# Nanobody mutations against a plasmid stabilization protein

The target is a plasmid stabilization protein from Alphaproteobacteria.

Target sequence: MAGASKPLVWAPRATKDLRDIWTYFARVASIEVADKILHEIDQVTARLSDRSHLGRPRDEVKAGLRGVLAQPYTVFYRVTDTTVEIVRVLHERRDFPAVLKRDGD

Starting nanobody, numbered sequentially along the chain: QVQLQESGGGLVQAGGSLRLSCAASGSTSSIDIMGWYRQAPGKEREFVAGIEPGGFTFYADSVKGRFTISRDNDTVYLQMNSLKPEDTAVYYCAAYLIDDDGYDDDESYWGQGTQVTVSS

Folding the sequences together gives this model.
């Protein structure tokens, strides 16, 4: 086949982001709503295995980073020779450069 | 403190429509999510619809496609179409606040509720 897919790797911070998102919506809405939001994020990220270019470059946030929208979140990821690494899942209202700078320290 | 005032409830025939309003007053600058919940007699309060400041909306499965939440500053609206007897409940408005520290805040405020009754 043309083009091999790259496995997704979830950074520990991104996994925590998902748990925080789920917990928030489960509290303010319902488990069903929380599950649907995580399902949407999962569907968007699953496509990155075969189409790592779907997200746009976000070098203004952090060099080498790409972002794909799973509204109201942006999934930040980077592509290595062998993997697609999910770095963070951040709400669209967050100050991405400030948040990601703190993580890089 | 935040105070919430609901209005727009009433009696309506099945298949009809109502529009609920909820006006927030007081210290409203920290409000994050505003939403609607309902409680039918003998049942637990359940989530209906929510909206974030940026306009992202989310709904319970039971009302999706029939109800639309919208927000204008500190006033939230619930347009309820194709009403069913099962939608009969007291509808409560709620607001959740964000702490200045950027972490989860358990602070929430609730209105007194408005009755919606849908007759067969």
């Amino acid at each position: 086949m043309a083009g091999a897919s790259k496995p997704l790797v979830w950074a520990p911070r991104a996994t925590k982001d998902l748990r925080d998102i789920w917990t928030y919506f489960a509290r303010v809405a319902s488990i069903e709503v929380a599950d649907k939001i995580l399902h949407e994020i999962d569907q968007v990220t699953a496509r990155l295995s075969d189409r790592s270019h779907l997200g746009r470059p976000r070098d203004e946030v952090k060099a080498g980073l790409r972002g794909v929208l799973a509204q109201p979140y942006t999934v930040f990821y980077r592509v290595t020779d062998t993997t697609v690494e999910i770095v963070r899942v951040l709400h669209e209202r967050r100050d991405f450069p400030a948040v990601l700078k703190r993580d890089g320290d | 403190q935040v105070q919430l005032q609901e209005s727009g409830g009433g009696l309506v025939q099945a298949g009809g429509s109502l529009r609920l309003s909820c006006a927030a007053s007081g210290s409203t600058s920290s409000i994050d999510i505003m939403g609607w919940y309902r409680q039918a007699p003998g049942k637990e309060r359940e989530f209906v619809a929510g909206i974030e400041p940026g306009g992202f909306t989310f709904y319970a499965d039971s009302v999706k496609g029939r109800f639309t939440i919208s927000r204008d500053n500190d006033t939230v609206y619930l347009q309820m179409n194709s009403l069913k007897p099962e939608d009969t409940a007291v509808y409560y408005c709620a607001a959740y606040l964000i702490d200045d520290d950027g972490y989860d805040d358990d602070e929430s405020y609730w209105g007194q509720g408005t009755q919606v009754t849908v007759s067969s």

All structures and binding effects described here are computed predictions, and none has been measured.

## G54D

What happens when glycine 54 in the nanobody's CDR2 becomes aspartate? The variant is predicted to bind far worse than the starting design, which remains the current lead. G54 only grazes target R93, and the variant cannot be placed on the target with confidence, so the contacts do not explain the loss.

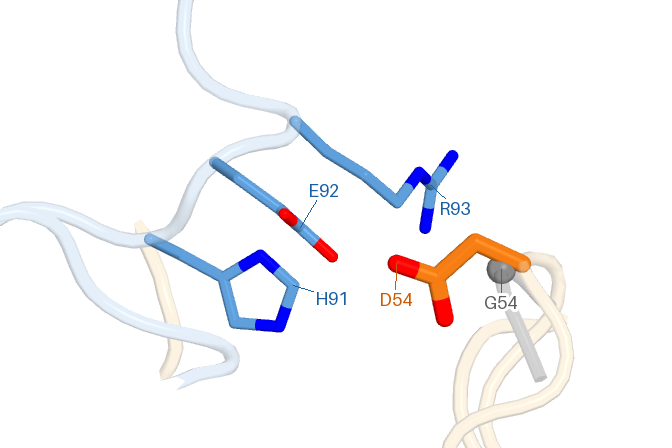
G54D near target H91, E92 and R93, with the old side chain in gray, the new one in orange and target residues in blue. These views use one predicted model apiece and draw its polar contacts as dashes; the text counts only contacts that most of the models share.

## D105Y

How does tyrosine fare in place of D105 in CDR3? It is inferior by the score and is not kept. D105 makes only marginal contact with target R27, and the variant has no reliable modelled position. Added bulk is a possible cause, but the contacts leave this open.

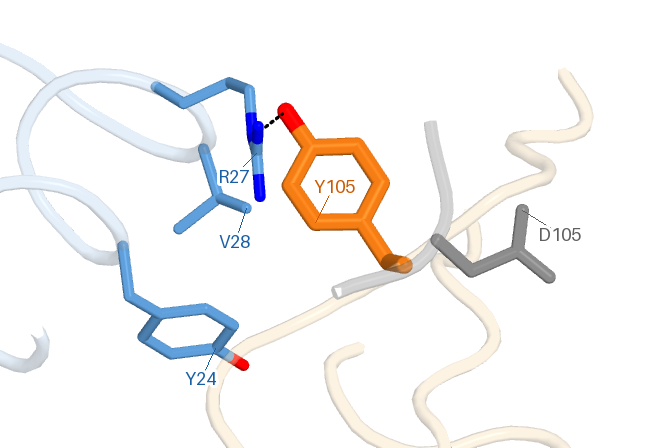
D105Y with target Y24, R27 and V28.

## Y96A

What does trimming Y96 in CDR3 to alanine do? Predicted binding is far worse. The tyrosine rests against target V28, while the alanine variant finds no convincing fit. A methyl group probably cannot cover the valine as the broad ring does.

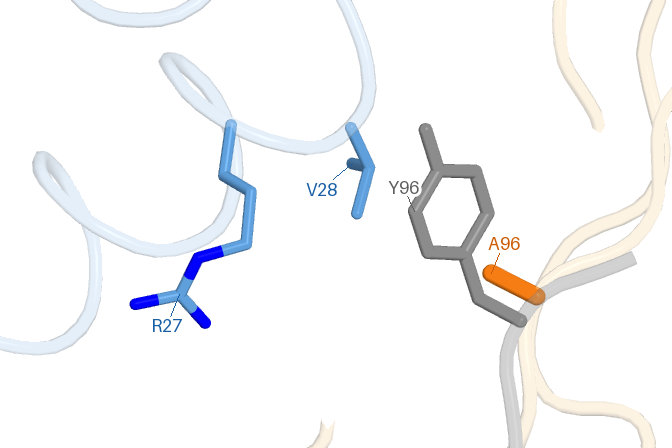
Y96A beside target R27 and V28.

## I33R

How does arginine compare with I33 in CDR1? By the score, it is far inferior. I33 lies against target Y24 and V28, and no trustworthy complex emerges after the mutation. A long, charged side chain is likely a poor partner for this largely nonpolar helix face.

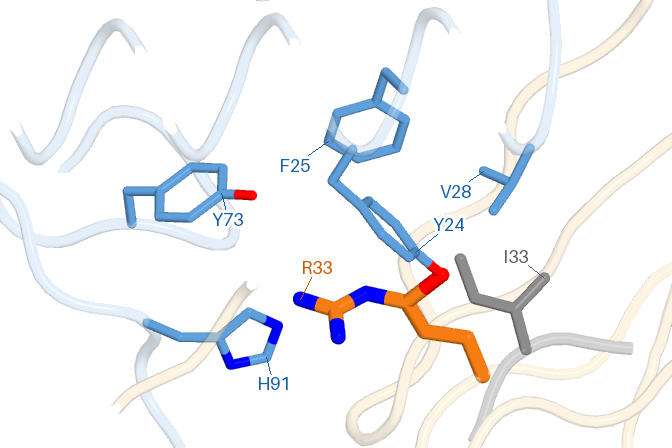
I33R among target Y24, F25, V28, Y73 and H91.

## F56L

What if F56 in CDR2 becomes leucine? The variant is expected to bind far worse. F56 sits on the target loop at Q71 and P72, whereas the leucine variant's placement is uncertain. Leucine is also hydrophobic, so the ring's size or flat shape may matter here.

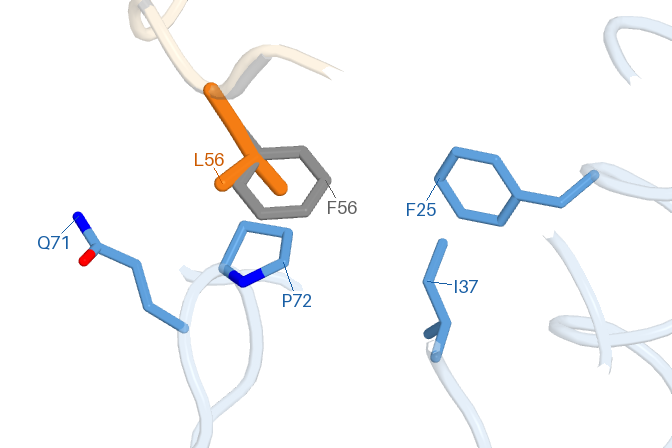
F56L laid onto the earlier design's pose, with target F25, I37, Q71 and P72.

## F58Y

What comes of adding a hydroxyl to F58 in CDR2, making it tyrosine? The result is far inferior by the score. F58 nestles among target F25, A29 and V33, and the variant has no dependable binding arrangement. These nonpolar side chains offer no hydrogen-bond partner, which may make a hydroxyl costly to bury.

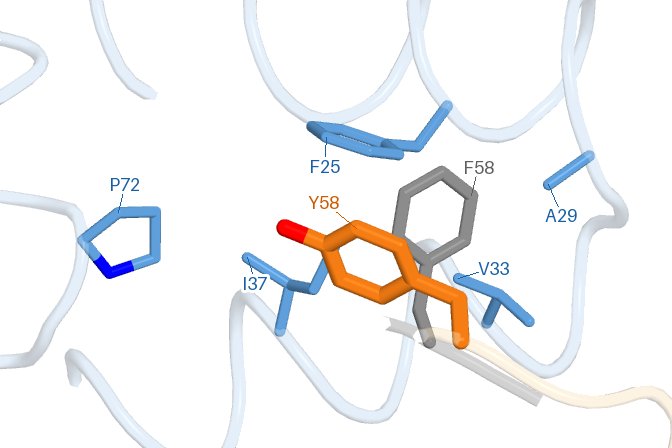
F58Y with target F25, A29, V33, I37 and P72.

## F56Y

How does the same change to tyrosine play out at F56 in CDR2? Modelled binding is far worse. The original ring leans on target Q71 and P72, but where the tyrosine would sit is unresolved. Together with F56L, this suggests that neither hydrophobicity nor an aromatic ring alone is enough.

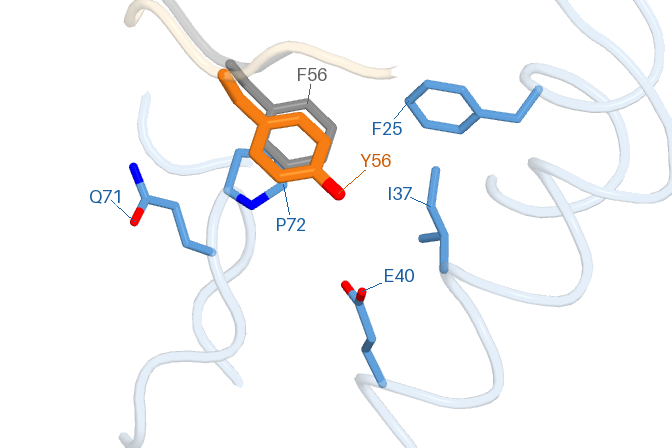
F56Y near target F25, I37, E40, Q71 and P72.

## Y96E

What is the effect of glutamate in place of Y96 in CDR3? This variant is predicted to bind far worse. It gives up the ring that covers target V28 and yields no credible complex. As with alanine, lost nonpolar surface is a plausible cause, and a charge beside the valine could add to the cost.

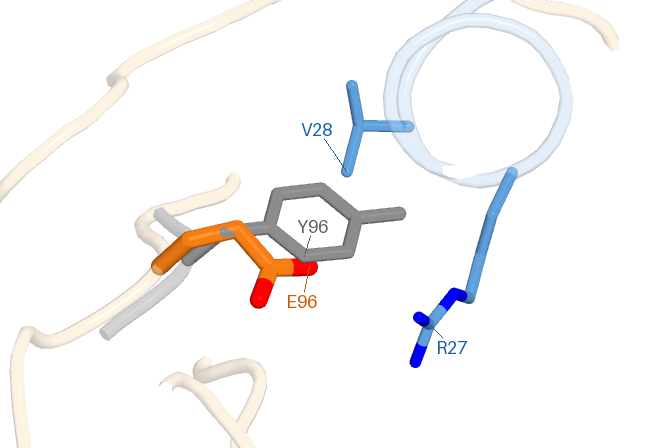
Y96E beside target R27 and V28.

## D105G

What happens when D105 in CDR3 is reduced to glycine? The variant is about level by the score, and the starting design stays the current lead. A faint contact with target R27 becomes a backbone hydrogen bond to it. The aspartate side chain thus seems dispensable, so lost charge alone is unlikely to explain D105Y.

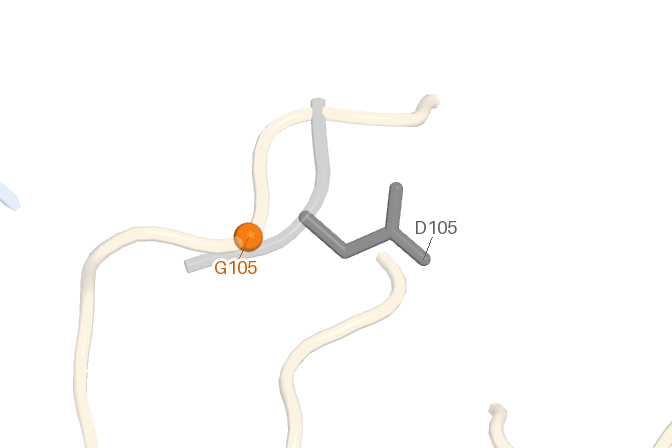
D105G, with no target residue close enough to be drawn.

## D106Q

How does glutamine do in place of the neighbouring D106 in CDR3? Predicted binding is essentially unchanged, and the mutation is not carried forward. D106 hardly reaches target R27, while Q106 hydrogen-bonds to it. The new bond may merely make up for lost attraction between opposite charges.

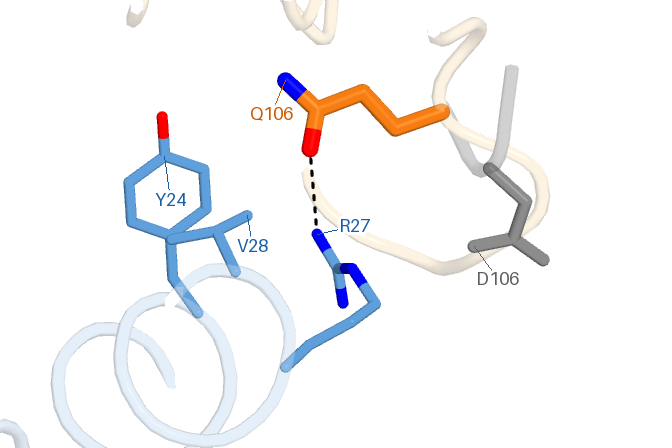
D106Q with target Y24, R27 and V28.

## F58N

What if F58 in CDR2 becomes asparagine? By the score, the variant is far inferior. The ring that meets target F25, A29 and V33 is gone, and the nanobody cannot be positioned reliably. Both replacements at this position add polarity, suggesting that the patch prefers a wholly nonpolar partner.

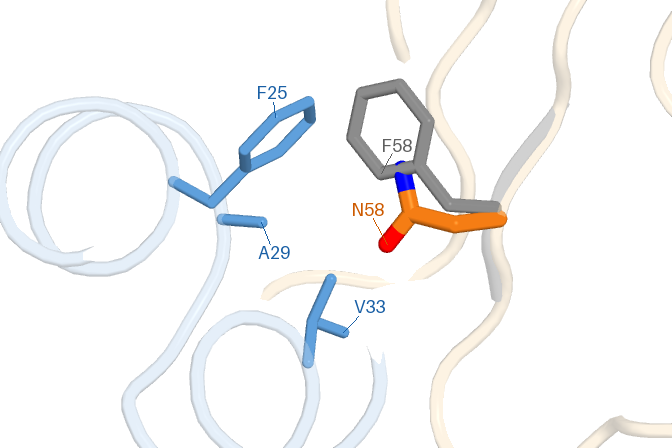
F58N laid onto the earlier design's pose, with target F25, A29 and V33.

## E52Y

How does tyrosine compare with E52 in CDR2? It is predicted to make the nanobody bind far worse. E52 lies against target H91 and hydrogen-bonds to it, while the variant has no well-defined fit. A large, rigid ring may be hard to accommodate in a space occupied by a flexible chain.

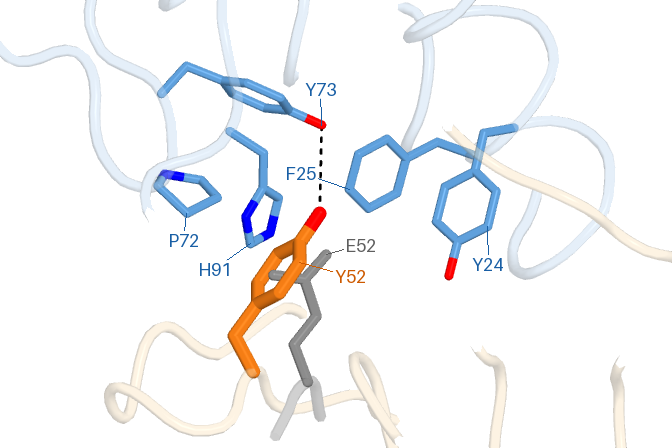
E52Y among target Y24, F25, P72, Y73 and H91.

## I33D

What does aspartate do in place of I33 in CDR1? Computed binding is far worse. Isoleucine offers target Y24 and V28 a nonpolar surface, and the variant's contacts cannot be established. With both charges faring badly, hydrophobic character is probably what this position needs.

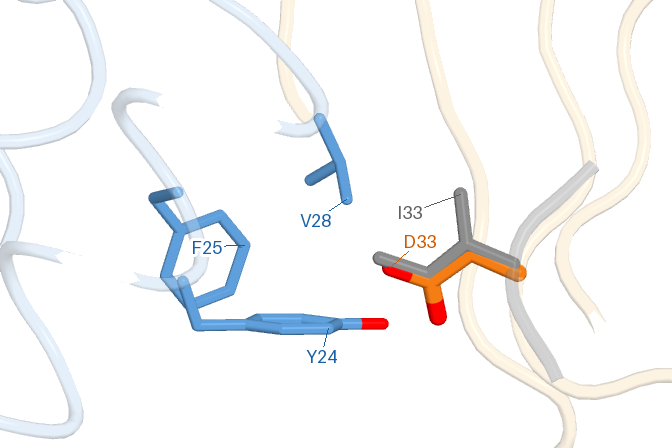
I33D laid onto the earlier design's pose, with target Y24, F25 and V28.

## F56S

What follows from changing F56 in CDR2 to serine? The variant is far inferior by the score. No convincing complex is modelled, and a small polar group presumably cannot replace the ring against target Q71 and P72. None of the three substitutes matches phenylalanine.

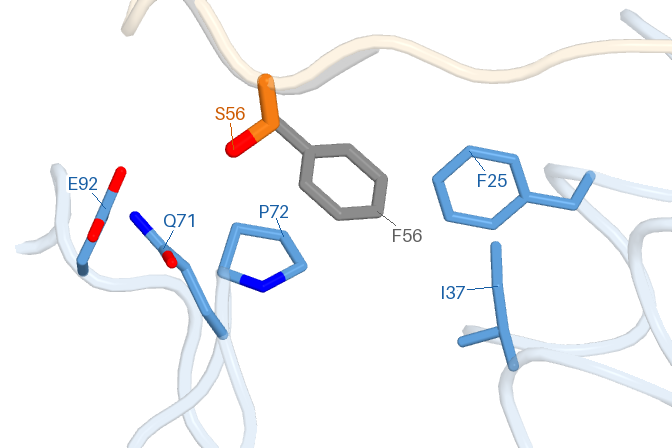
F56S laid onto the earlier design's pose, with target F25, I37, Q71, P72 and E92.

## E52M

How does methionine fare in place of E52 in CDR2? The variant is predicted to bind better and becomes the current lead. The hydrogen bond to target H91 is lost, but M52 still rests against that residue and now also meets target F25 and P72.

Methionine is nonpolar and flexible, so it can probably adapt to a space between these rings that tyrosine fits poorly. The added packing appears to be worth more than the hydrogen bond.

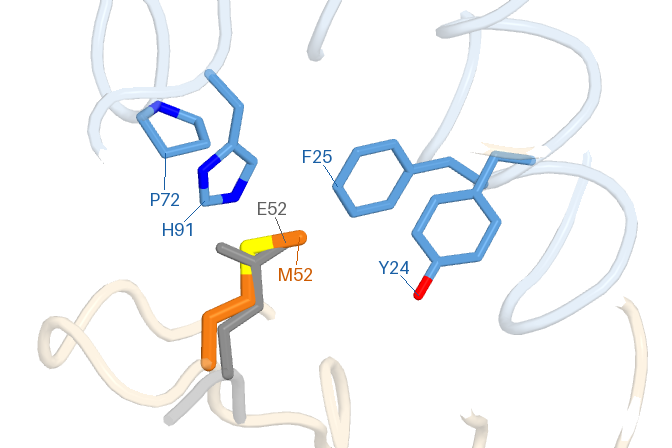
E52M among target Y24, F25, P72 and H91.

## Y103Q

With M52 in place, what happens when Y103 in CDR3 becomes glutamine? The variant is inferior by the score, so the tyrosine stays. In the current lead, Y103 lies against target D20, I21, Y24 and Y73 and hydrogen-bonds to Y73. Q103 makes no lasting contact with the target.

Nanobody I33 gains a contact with target F25, but this apparently does not compensate. Tyrosine likely suits the site because it supplies both a broad ring and a hydrogen-bonding tip.

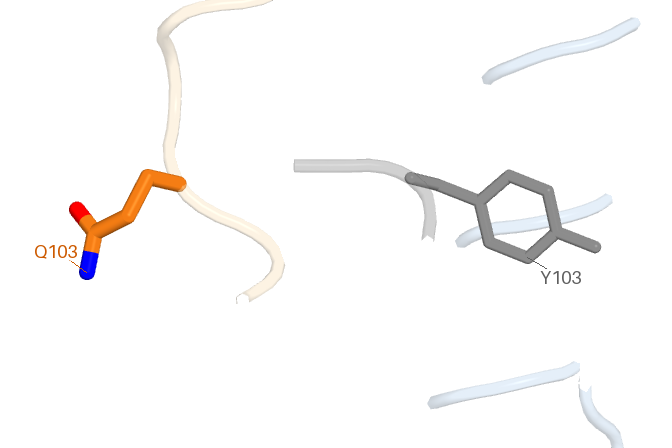
Y103Q, with the old binder laid onto the new pose and no target residue close enough to be drawn.

## Y96V

What is the effect of valine in place of Y96 in CDR3? The variant is expected to bind far worse than the current lead and is dropped. Y96 covers target V28, while the valine variant cannot be located on the target with any certainty. Along with alanine and glutamate, this suggests that the ring's reach and shape matter beyond simple hydrophobicity.

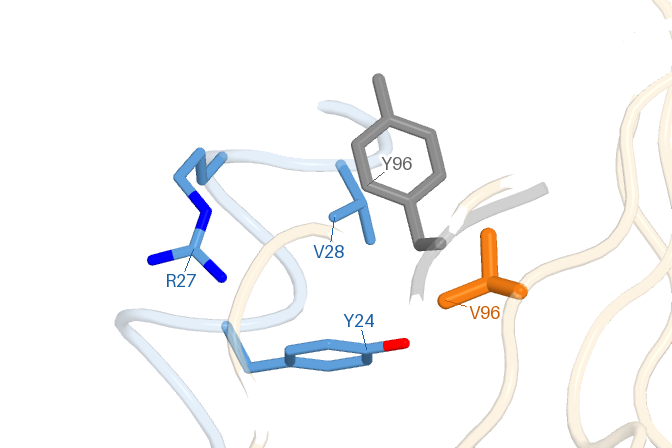
Y96V with target Y24, R27 and V28.

## G54D with E52M

What does changing G54 in CDR2 to aspartate do when position 52 is methionine? The variant is superior by the score and becomes the current lead. G54 only brushes target E92, whereas D54 sits against target H91 and hydrogen-bonds to it.

Contacts shift elsewhere too. Nanobody D32 gains a salt bridge with target R94, nanobody I98 meets the same arginine, and nanobody I33 reaches target F25. Meanwhile, nanobody M52 and P53 lose their contacts with target F25 and R93, respectively.

The same mutation is predicted to bind far worse in the starting design, which differs only at position 52. One reading is that E52 and D54 repel each other or compete for target H91, while M52 leaves the hydrogen-bonding role free for the aspartate.

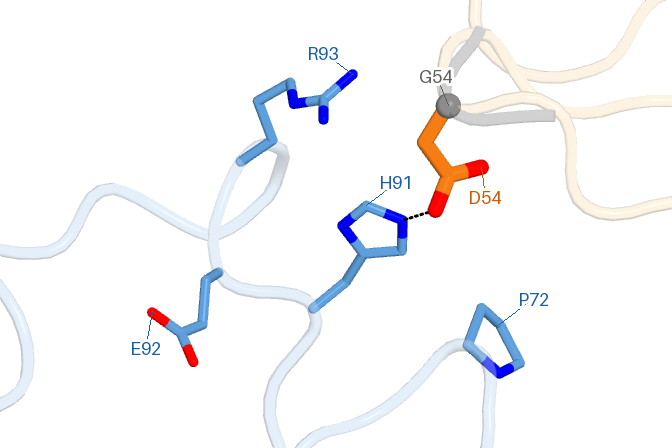
G54D near target P72, H91, E92 and R93.

## The design with E52M and G54D

The best design overall carries E52M and G54D and is predicted to bind far better than the start. Its modelled interface is moderately confident.

Final sequence: QVQLQESGGGLVQAGGSLRLSCAASGSTSSIDIMGWYRQAPGKEREFVAGIMPDGFTFYADSVKGRFTISRDNDTVYLQMNSLKPEDTAVYYCAAYLIDDDGYDDDESYWGQGTQVTVSS

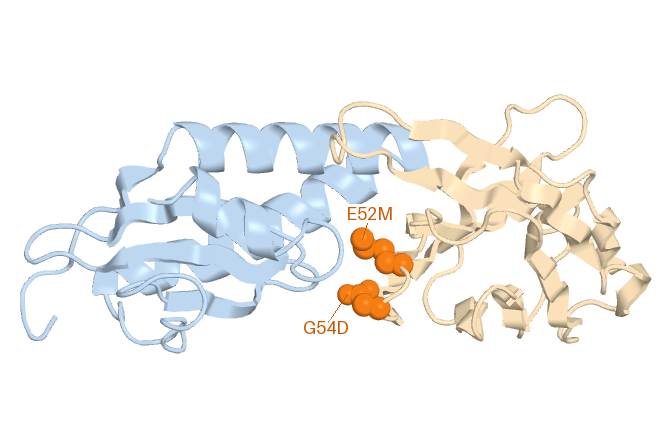
The whole final complex, with the target in pale blue, the nanobody in pale orange and the side chains that differ from the start as orange spheres.

## What this target wants from a binder

The predictions favor nonpolar and aromatic side chains over the target's helical surface. Nanobody I33 covers target Y24 and F25, F58 covers target F25, A29 and V33, and Y96 covers target V28. Nanobody F56 meets target I37, Q71 and P72, while Y103 spans target D20, I21, Y24, Y73 and R94. Every replacement tried at these five positions is predicted to bind worse.

Near target P72 and H91, the predictions favor a flexible, nonpolar methionine at nanobody position 52 paired with a hydrogen-bonding aspartate at 54. Nanobody positions 105 and 106 accept glycine and glutamine, respectively, but their new hydrogen bonds to target R27 bring no clear gain.

Other modelled contacts are untested by mutation. Nanobody D32 and D61 form salt bridges with target R94 and K36, respectively. In the framework, Y37 hydrogen-bonds to the backbone of target V28, and F47 rests on target A29 and V33.

The predictions argue against charge at nanobody position 33, added polarity at 56 or 58, and removing the rings at 56, 58, 96 or 103. They also disfavor tyrosine at 52 or 105, and acidic residues at both 52 and 54 together.